# Mutating a nanobody against a bacterial recombinase

The target is a bacterial recombinase, or possibly one domain of it: MTLPLRFRPEVVGDLQAGADWYDARRAGLGGEFLEECQAALDGIAKLPQQGTVQPDGLRSVRVRRFPYVIHFRIESSAIVVFAILFGGRDPSAWRDRV

The starting nanobody, numbered sequentially rather than by an antibody scheme, is: QVQLQESGGGLVQPGGSLRLSCAASGSISGVSSLGWYRQAPGKQREPVAISIGSKTLLYAEPVKGRFTISRDNAQNKVYLQMNSLKPEDTAVYYCWLRMKGASGGSWGQGTQVTVSS

A model of the two together, with the target as the first chain:
Amino acid sequence: MTLPLRFRPEVVGDLQAGADWYDARRAGLGGEFLEECQAALDGIAKLPQQGTVQPDGLRSVRVRRFPYVIHFRIESSAIVVFAILFGGRDPSAWRDRV
Amino acid sequence: QVQLQESGGGLVQPGGSLRLSCAASGSISGVSSLGWYRQAPGKQREPVAISIGSKTLLYAEPVKGRFTISRDNAQNKVYLQMNSLKPEDTAVYYCWLRMKGASGGSWGQGTQVTVSS
Repeated sequence: MTLPLRFRPEVVGDLQAGADWYDARRAGLGGEFLEECQAALDGIAKLPQQGTVQPDGLRSVRVRRFPYVIHFRIESSAIVVFAILFGGRDPSAWRDRV
Repeated sequence: QVQLQESGGGLVQPGGSLRLSCAASGSISGVSSLGWYRQAPGKQREPVAISIGSKTLLYAEPVKGRFTISRDNAQNKVYLQMNSLKPEDTAVYYCWLRMKGASGGSWGQGTQVTVSS
């Protein structure tokens, strides 16, 4: 019943940049950030329709504890995650990944 | 600090398989993420297969369904099984990991994979 997650290649960089940023604030915080990202991705995989929906059908969910947003779309065979970015970023930060 | 050493690279024909191994000098039970990157000549290093936390796996689109990342915490090893290899997979493959609590990550020295007739 669960569609597989697929990831645009830039998402690994998003996660690593976030983890590095939080580790610079406090050692170990980057690992906590990654764990919350994992939990949010698990939630998307289980219930993809719960995310906030934009008019163009793109979806987002917020990562707990951290002001990051996971941006994704639902395709017939997969859920495509195209960005995991700080929530205040302009949509242009990921528009060419869609 | 954790040292990483890759092995298992080599020359293989298109359609063939290779299994890369990455030996870590210390426990990998405490990693927050680990995986494999590759760098082809003239290109930037790019992610191939990354494990985040305990169970989230991210694969680059060109390798999805063909490559599988795995690990053996008891032996402190990370693996990349590469099937149905194509000439486009030719690159130096690097093992990488980030320990919980560490700033940044650790890289291996790389192993060459060449897919050619």

All structures and binding outcomes described here are computed predictions, not measurements.

1. In our computational screen, leucine in place of Ser33, in the binder's CDR1 loop, is predicted to strengthen binding. The serine only grazes the target's Leu34, whereas the leucine rests against both Leu15 and Leu34 on the target's helices. The likely benefit is that a larger, nonpolar side chain covers a hydrophobic patch that serine leaves open. This variant becomes the baseline, the design on which further mutations are made and judged.

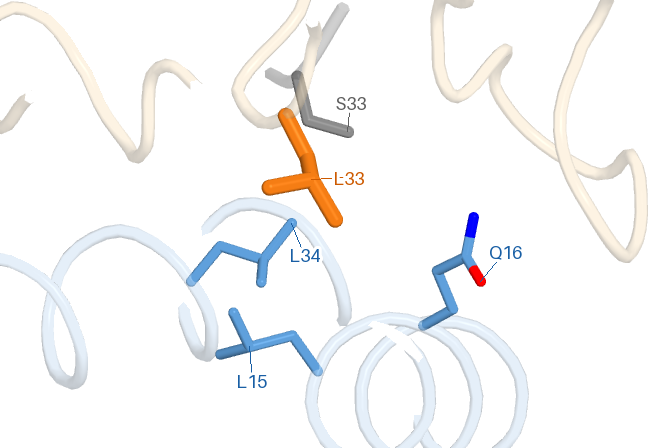
Leucine (orange) in place of the binder's Ser33 (gray), with target residues Leu15, Gln16 and Leu34 in blue. Throughout, dashed lines are the polar contacts of just the one model drawn; only those that persist from model to model count as bonds in the text.

2. The predicted effect of isoleucine in place of Leu58 in CDR2, judged against the baseline, is neutral. Leucine lies against the target's strand residues Leu5 and Phe7. Isoleucine, which branches closer to the backbone, keeps Phe7 but exchanges Leu5 for the target's Val12. One hydrophobic contact apparently substitutes for another, and the baseline keeps Leu58.

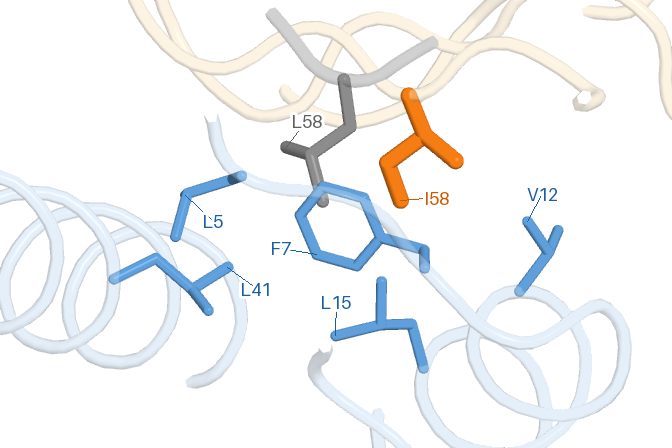
Isoleucine in place of Leu58, with the target's Leu5, Phe7 and Val12.

3. Carrying threonine in place of Ser54 and glycine in place of Leu58 in CDR2, plus tyrosine in place of Arg98 in CDR3, the binder is expected to bind about as well as the baseline. Position 54 stays marginally in touch with the target's Gln38, while glycine gives up most of the contact with its Leu5 and Phe7. Tyrosine still meets the target's Ala19 and offers hydrogen bonds to Asp20 and Asp23, where arginine forms salt bridges. Each mutation may be harmless, or their effects may cancel. None is kept.

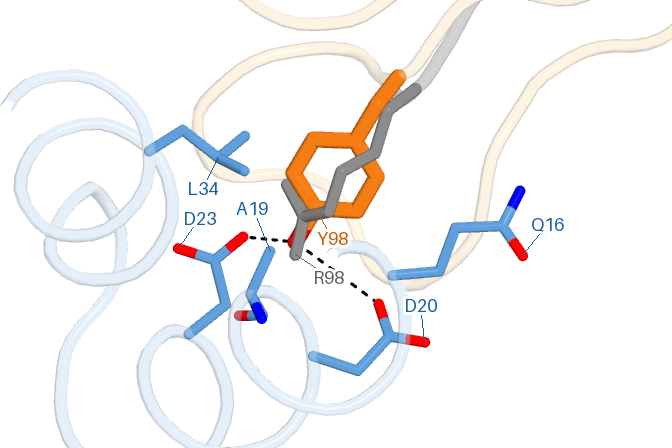
Tyrosine in place of Arg98, with the target's Ala19, Asp20 and Asp23.

4. Aspartate in place of Leu33, together with phenylalanine in place of Trp96 and proline in place of Arg98 in CDR3, is predicted to weaken binding greatly. No reliable structure of the complex emerges, so any explanation rests on the old contacts. Aspartate would put a charge against the target's Leu15 and Leu34, phenylalanine would offer its Gln16 a smaller ring, and proline would forfeit the salt bridges to its Asp20 and Asp23. The baseline stands.

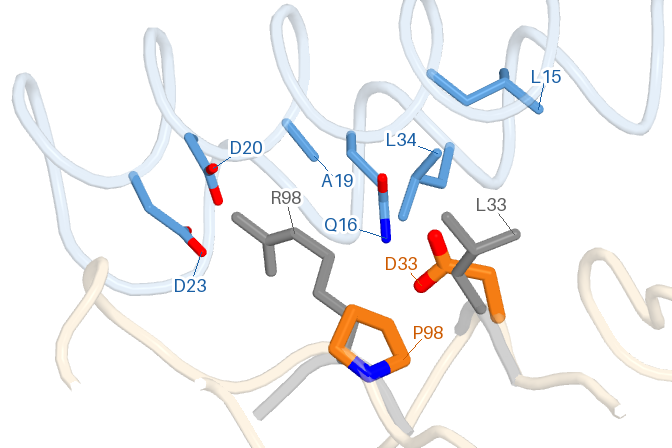
Proline in place of Arg98 and aspartate in place of Leu33, laid onto the baseline's pose near the target's Leu15, Asp20, Asp23 and Leu34.

5. The computed effect of valine in place of Ile52 in CDR2 is an improvement in binding. Isoleucine contacts the target's Leu15 and Gln38; valine, one carbon smaller, keeps both and adds Leu41. The binder's Leu58 now also reaches that leucine, and its Leu33 meets the target's Gln16. A slightly smaller hydrophobic residue seems to let the surfaces settle closer together. Val52 joins the baseline.

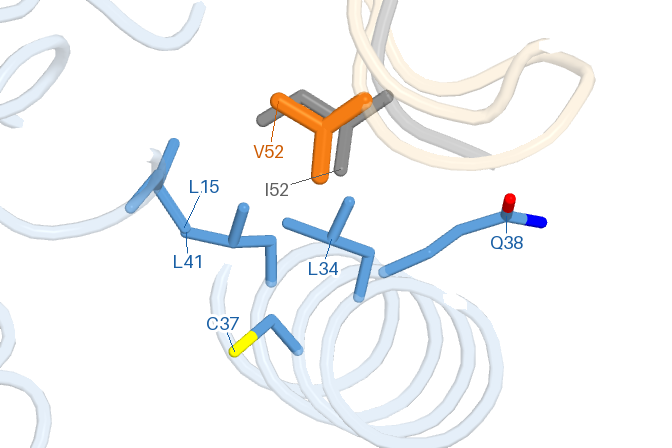
Valine in place of Ile52, with the target's Leu15, Gln38 and Leu41.

6. With tyrosine in place of Trp96, the nanobody is expected to be a weaker binder than the baseline. Tryptophan lays its broad ring against the target's Gln16, whereas tyrosine makes a hydrogen bond to it. Meanwhile, the binder's Leu33 loses its hold on the target's Leu15, Gln16 and Leu34. That lost packing probably outweighs the new contacts made by the binder's Tyr37 and Lys100. Trp96 stays.

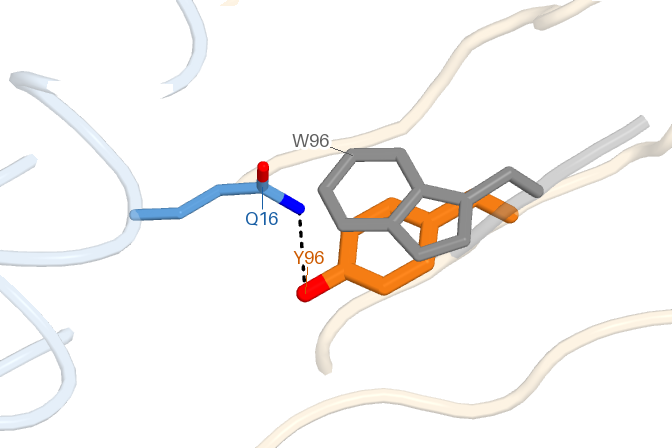
Tyrosine in place of Trp96, with the target's Gln16.

7. In our screen, histidine in place of Thr56 in CDR2 is predicted to weaken binding sharply. Threonine fits against the target's Gln38 and Leu41 and hydrogen-bonds to its Asp42. Histidine keeps that bond and reaches the target's Leu5 and Phe7, but the binder shifts, and its framework residue Pro47 parts from the target's Phe7 and Pro9. The bulkier ring may gain its own contacts at the expense of the overall fit. Thr56 is retained.

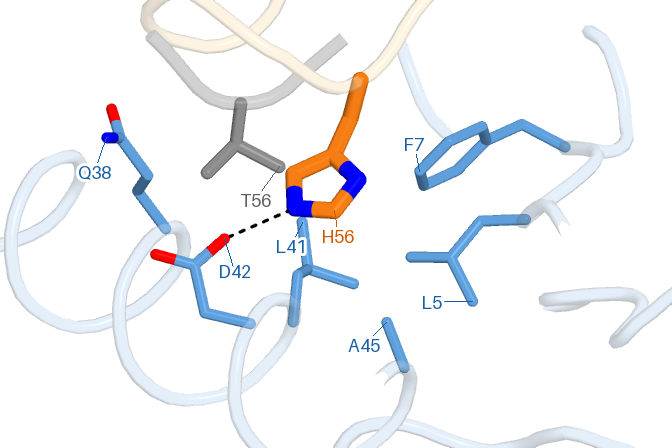
Histidine in place of Thr56, with the target's Leu5, Phe7, Gln38, Leu41 and Asp42.

8. The modelled effect of leucine in place of Ser32, tyrosine in place of Leu33 and alanine in place of Gly53 is a large reduction in binding. All three original residues, in CDR1 and CDR2, lie near the target's Leu34, and every replacement is larger. Crowding is plausible, but the variant cannot be placed on the target with confidence, and no single mutation can be blamed. The baseline is unchanged.

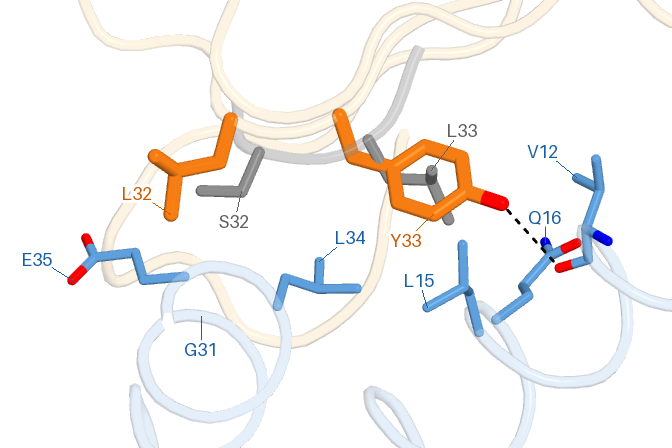
Tyrosine in place of Leu33 and leucine in place of Ser32, with the target's Leu15, Gln16, Leu34 and Glu35.

9. Carrying glutamate in place of Ile50 in CDR2, the binder is expected to bind far more weakly than the baseline. Isoleucine sits against the target's Phe7 and Val12, of which glutamate keeps only Val12. Hydrogen bonds from the binder's Ser54 and Thr56 to the target's Gln38 and Asp42 also disappear. The likely cost is stripping water from a carboxylate beside nonpolar residues that cannot balance its charge. Ile50 stays.

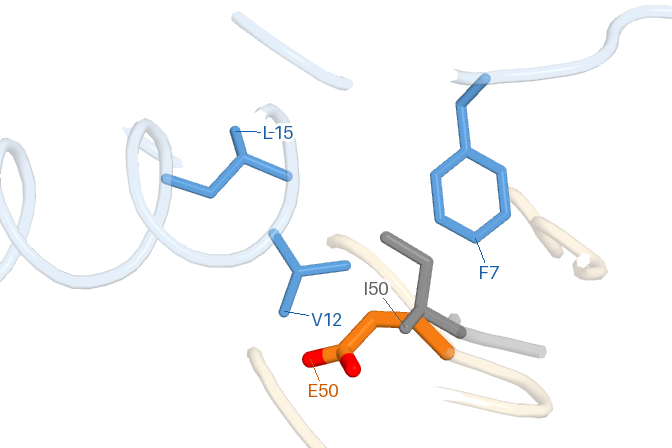
Glutamate in place of Ile50, with the target's Phe7, Val12 and Leu15.

10. Serine in place of Lys55 in CDR2, with lysine in place of Arg98 and isoleucine in place of Ser103 in CDR3, is predicted to strengthen binding. Ser55 hydrogen-bonds to the target's Gln38, which Lys55 simply leans on. Lys98 preserves the salt bridges to the target's Asp20 and Asp23. Ser103 has no consistent partner, but Ile103 lies across those aspartates and the adjacent Ala24, and the binder's Gly104 backbone now bonds to Asp20. Better coverage of this helix may help, although the contributions cannot be separated. All three mutations enter the baseline.

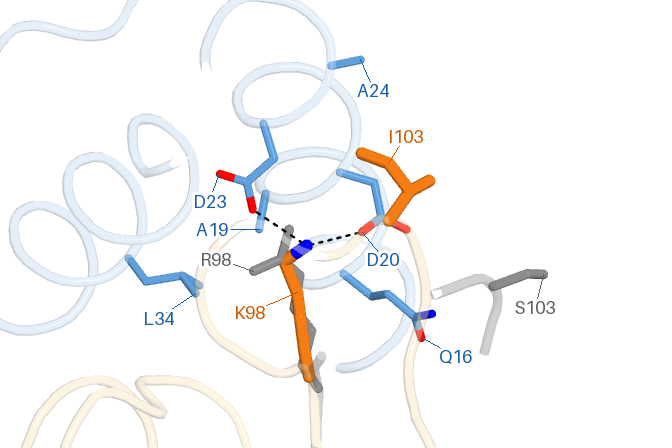
Lysine in place of Arg98 and isoleucine in place of Ser103, with the target's Ala19, Asp20, Asp23 and Ala24.

11. Judged against the baseline, the predicted effect of proline in place of Leu33 and lysine in place of Leu58 is a severe reduction in binding. The variant has no dependable bound structure. Both leucines cover hydrophobic surface: proline may distort CDR1 beside the target's Leu15 and Leu34, while lysine would bring a charge to its Leu5, Phe7 and Leu41. Either or both could be responsible, and neither is kept.

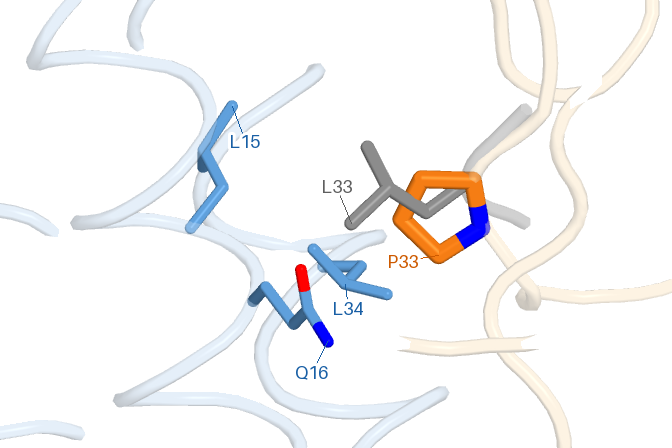
Proline in place of Leu33, laid onto the baseline's pose near the target's Leu15, Gln16 and Leu34.

12. With glutamate in place of Gly101 and threonine in place of Ile103, both in CDR3, the binder's expected affinity is about that of the baseline. Position 101 still only skims the target's loop at Gly28, and threonine surrenders most of isoleucine's contact with the target's Asp20, Asp23 and Ala24. A new salt bridge from the binder's Lys100 to the target's Glu35 may compensate. Ile103 thus appears replaceable in this setting, but the baseline stays as it is.

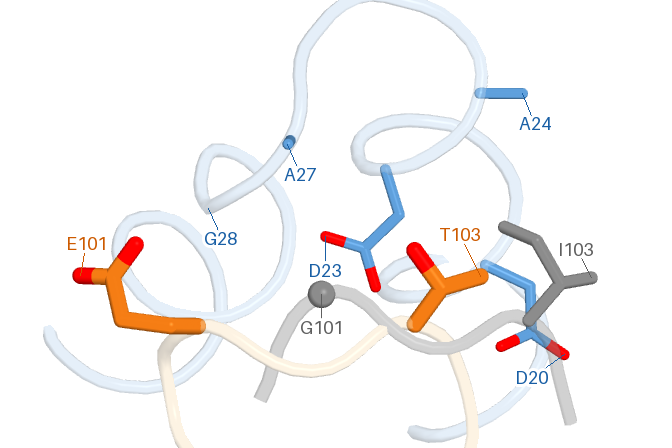
Threonine in place of Ile103 and glutamate in place of Gly101, with the target's Asp20, Asp23, Ala24 and Gly28.

13. In our computational screen, arginine in place of Met99 and leucine in place of Gly105, both in CDR3, are predicted to strengthen binding. Neither residue at position 99 engages the target consistently. Leu105 presses against the target's Gln16, which glycine scarcely reaches, while the binder's Trp96 leaves Gln16 and, along with its Tyr37, meets the target's Val12. This repacking could explain the gain, though an indirect effect of Arg99 cannot be excluded. Both mutations are carried forward.

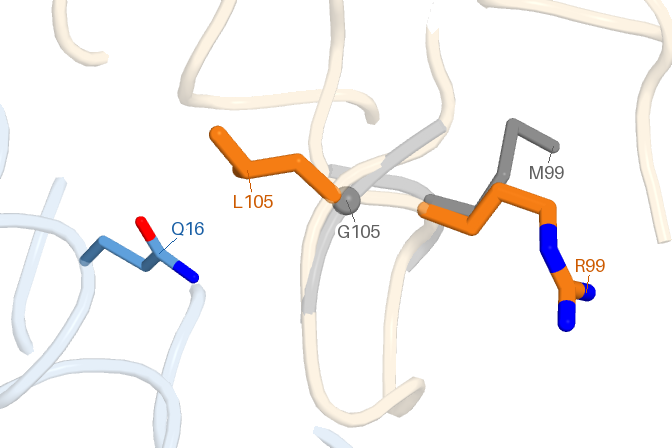
Leucine in place of Gly105 and arginine in place of Met99, with the target's Gln16.

14. The computed effect of alanine in place of Ser32 on binding is neutral. Alanine retains the contact with the target's Leu34 but, lacking a hydroxyl, drops the hydrogen bond to its Glu35. The salt bridge between the binder's Glu61 and the target's Arg6 also goes. These polar links may be worth little because water can replace them. The baseline keeps Ser32.

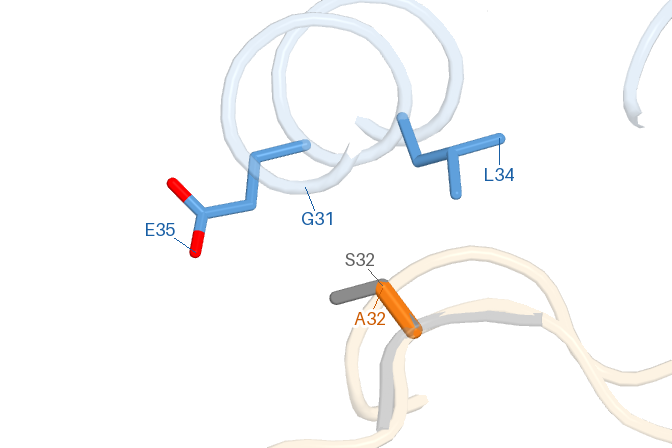
Alanine in place of Ser32, with the target's Gly31, Leu34 and Glu35.

15. Carrying threonine in place of Val52, the nanobody is predicted to be a much weaker binder than the baseline. Valine nestles against the target's Gln38 and Leu41, while the threonine variant yields no trustworthy complex. The two side chains have nearly the same shape, with a hydroxyl replacing a methyl group. Since isoleucine is also accommodated, the inference is that this site needs a nonpolar residue. Val52 remains.

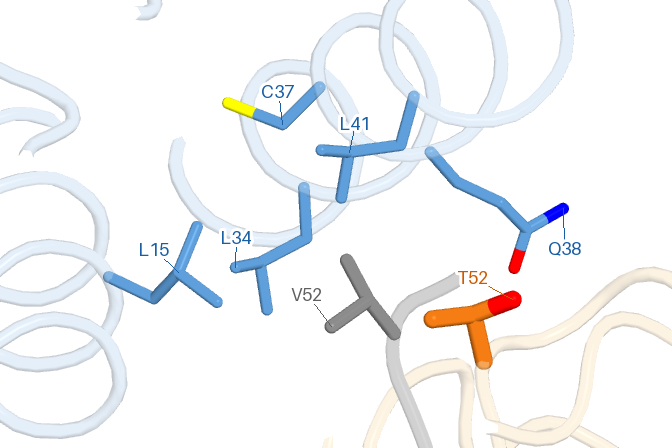
Threonine in place of Val52, with the target's Leu15, Gln38 and Leu41.

16. Isoleucine in place of Ser32, tryptophan in place of Leu58 and isoleucine in place of Gly101 are together predicted to weaken binding greatly. The bound arrangement is too uncertain to supply new contacts. Tryptophan may be too large for leucine's place among the target's Leu5, Phe7 and Leu41, but the isoleucines could also crowd its Leu34 or restrict the binder's CDR3 backbone. None is adopted.

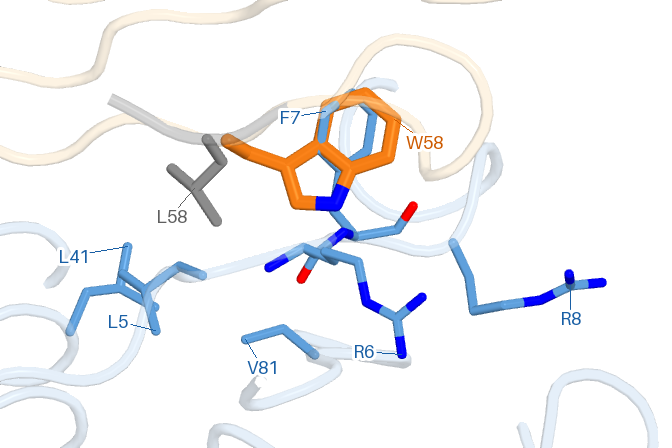
Tryptophan in place of Leu58, laid onto the baseline's pose near the target's Leu5, Phe7 and Leu41.

The best design is variant 13, which is predicted to bind far better than the starting nanobody and has a confidently modelled interface. It differs from the start by Leu33, Val52, Ser55, Lys98, Arg99, Ile103 and Leu105.

Its sequence is: QVQLQESGGGLVQPGGSLRLSCAASGSISGVSLLGWYRQAPGKQREPVAISVGSSTLLYAEPVKGRFTISRDNAQNKVYLQMNSLKPEDTAVYYCWLKRKGAIGLSWGQGTQVTVSS

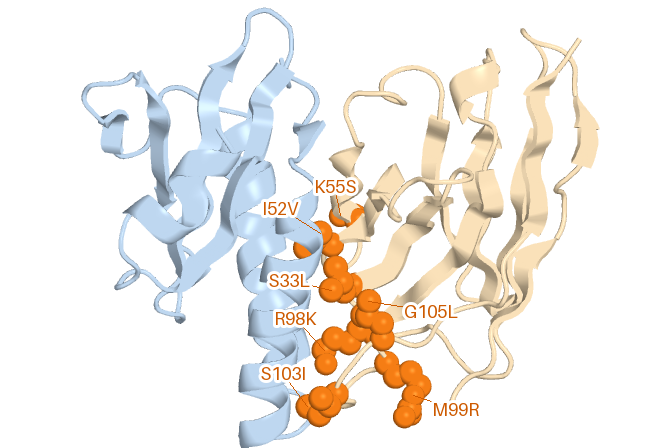
The final complex, with the target in pale blue, the binder in pale orange and side chains that differ from the start as orange spheres.

Against this target, the predictions favor a closely fitted hydrophobic center. The binder's Leu33 covers the target's Leu15 and Leu34, its Pro47 and Ile50 cover the target's Phe7 and Val12, and its Val52 meets the target's Leu41. Tryptophan is preferred to tyrosine at binder position 96, while position 58 accepts leucine, isoleucine and, in one combination, glycine.

Around this center, the predictions favor small polar residues at binder positions 54 to 56, facing the target's Gln38 and Asp42, and a positive charge or hydrogen-bond donor at 98, facing its Asp20 and Asp23. Aliphatic residues at binder positions 103 and 105 extend the interface, although their support comes only from combined mutations.

The clearest things to avoid in the binder are a negative charge at 50, a polar group at 52 and a bulky ring at 56. With less certainty, the predictions also disfavor proline at 33 or 98, charge at 33 or 58, and extra bulk at 32, 33, 53 or 58.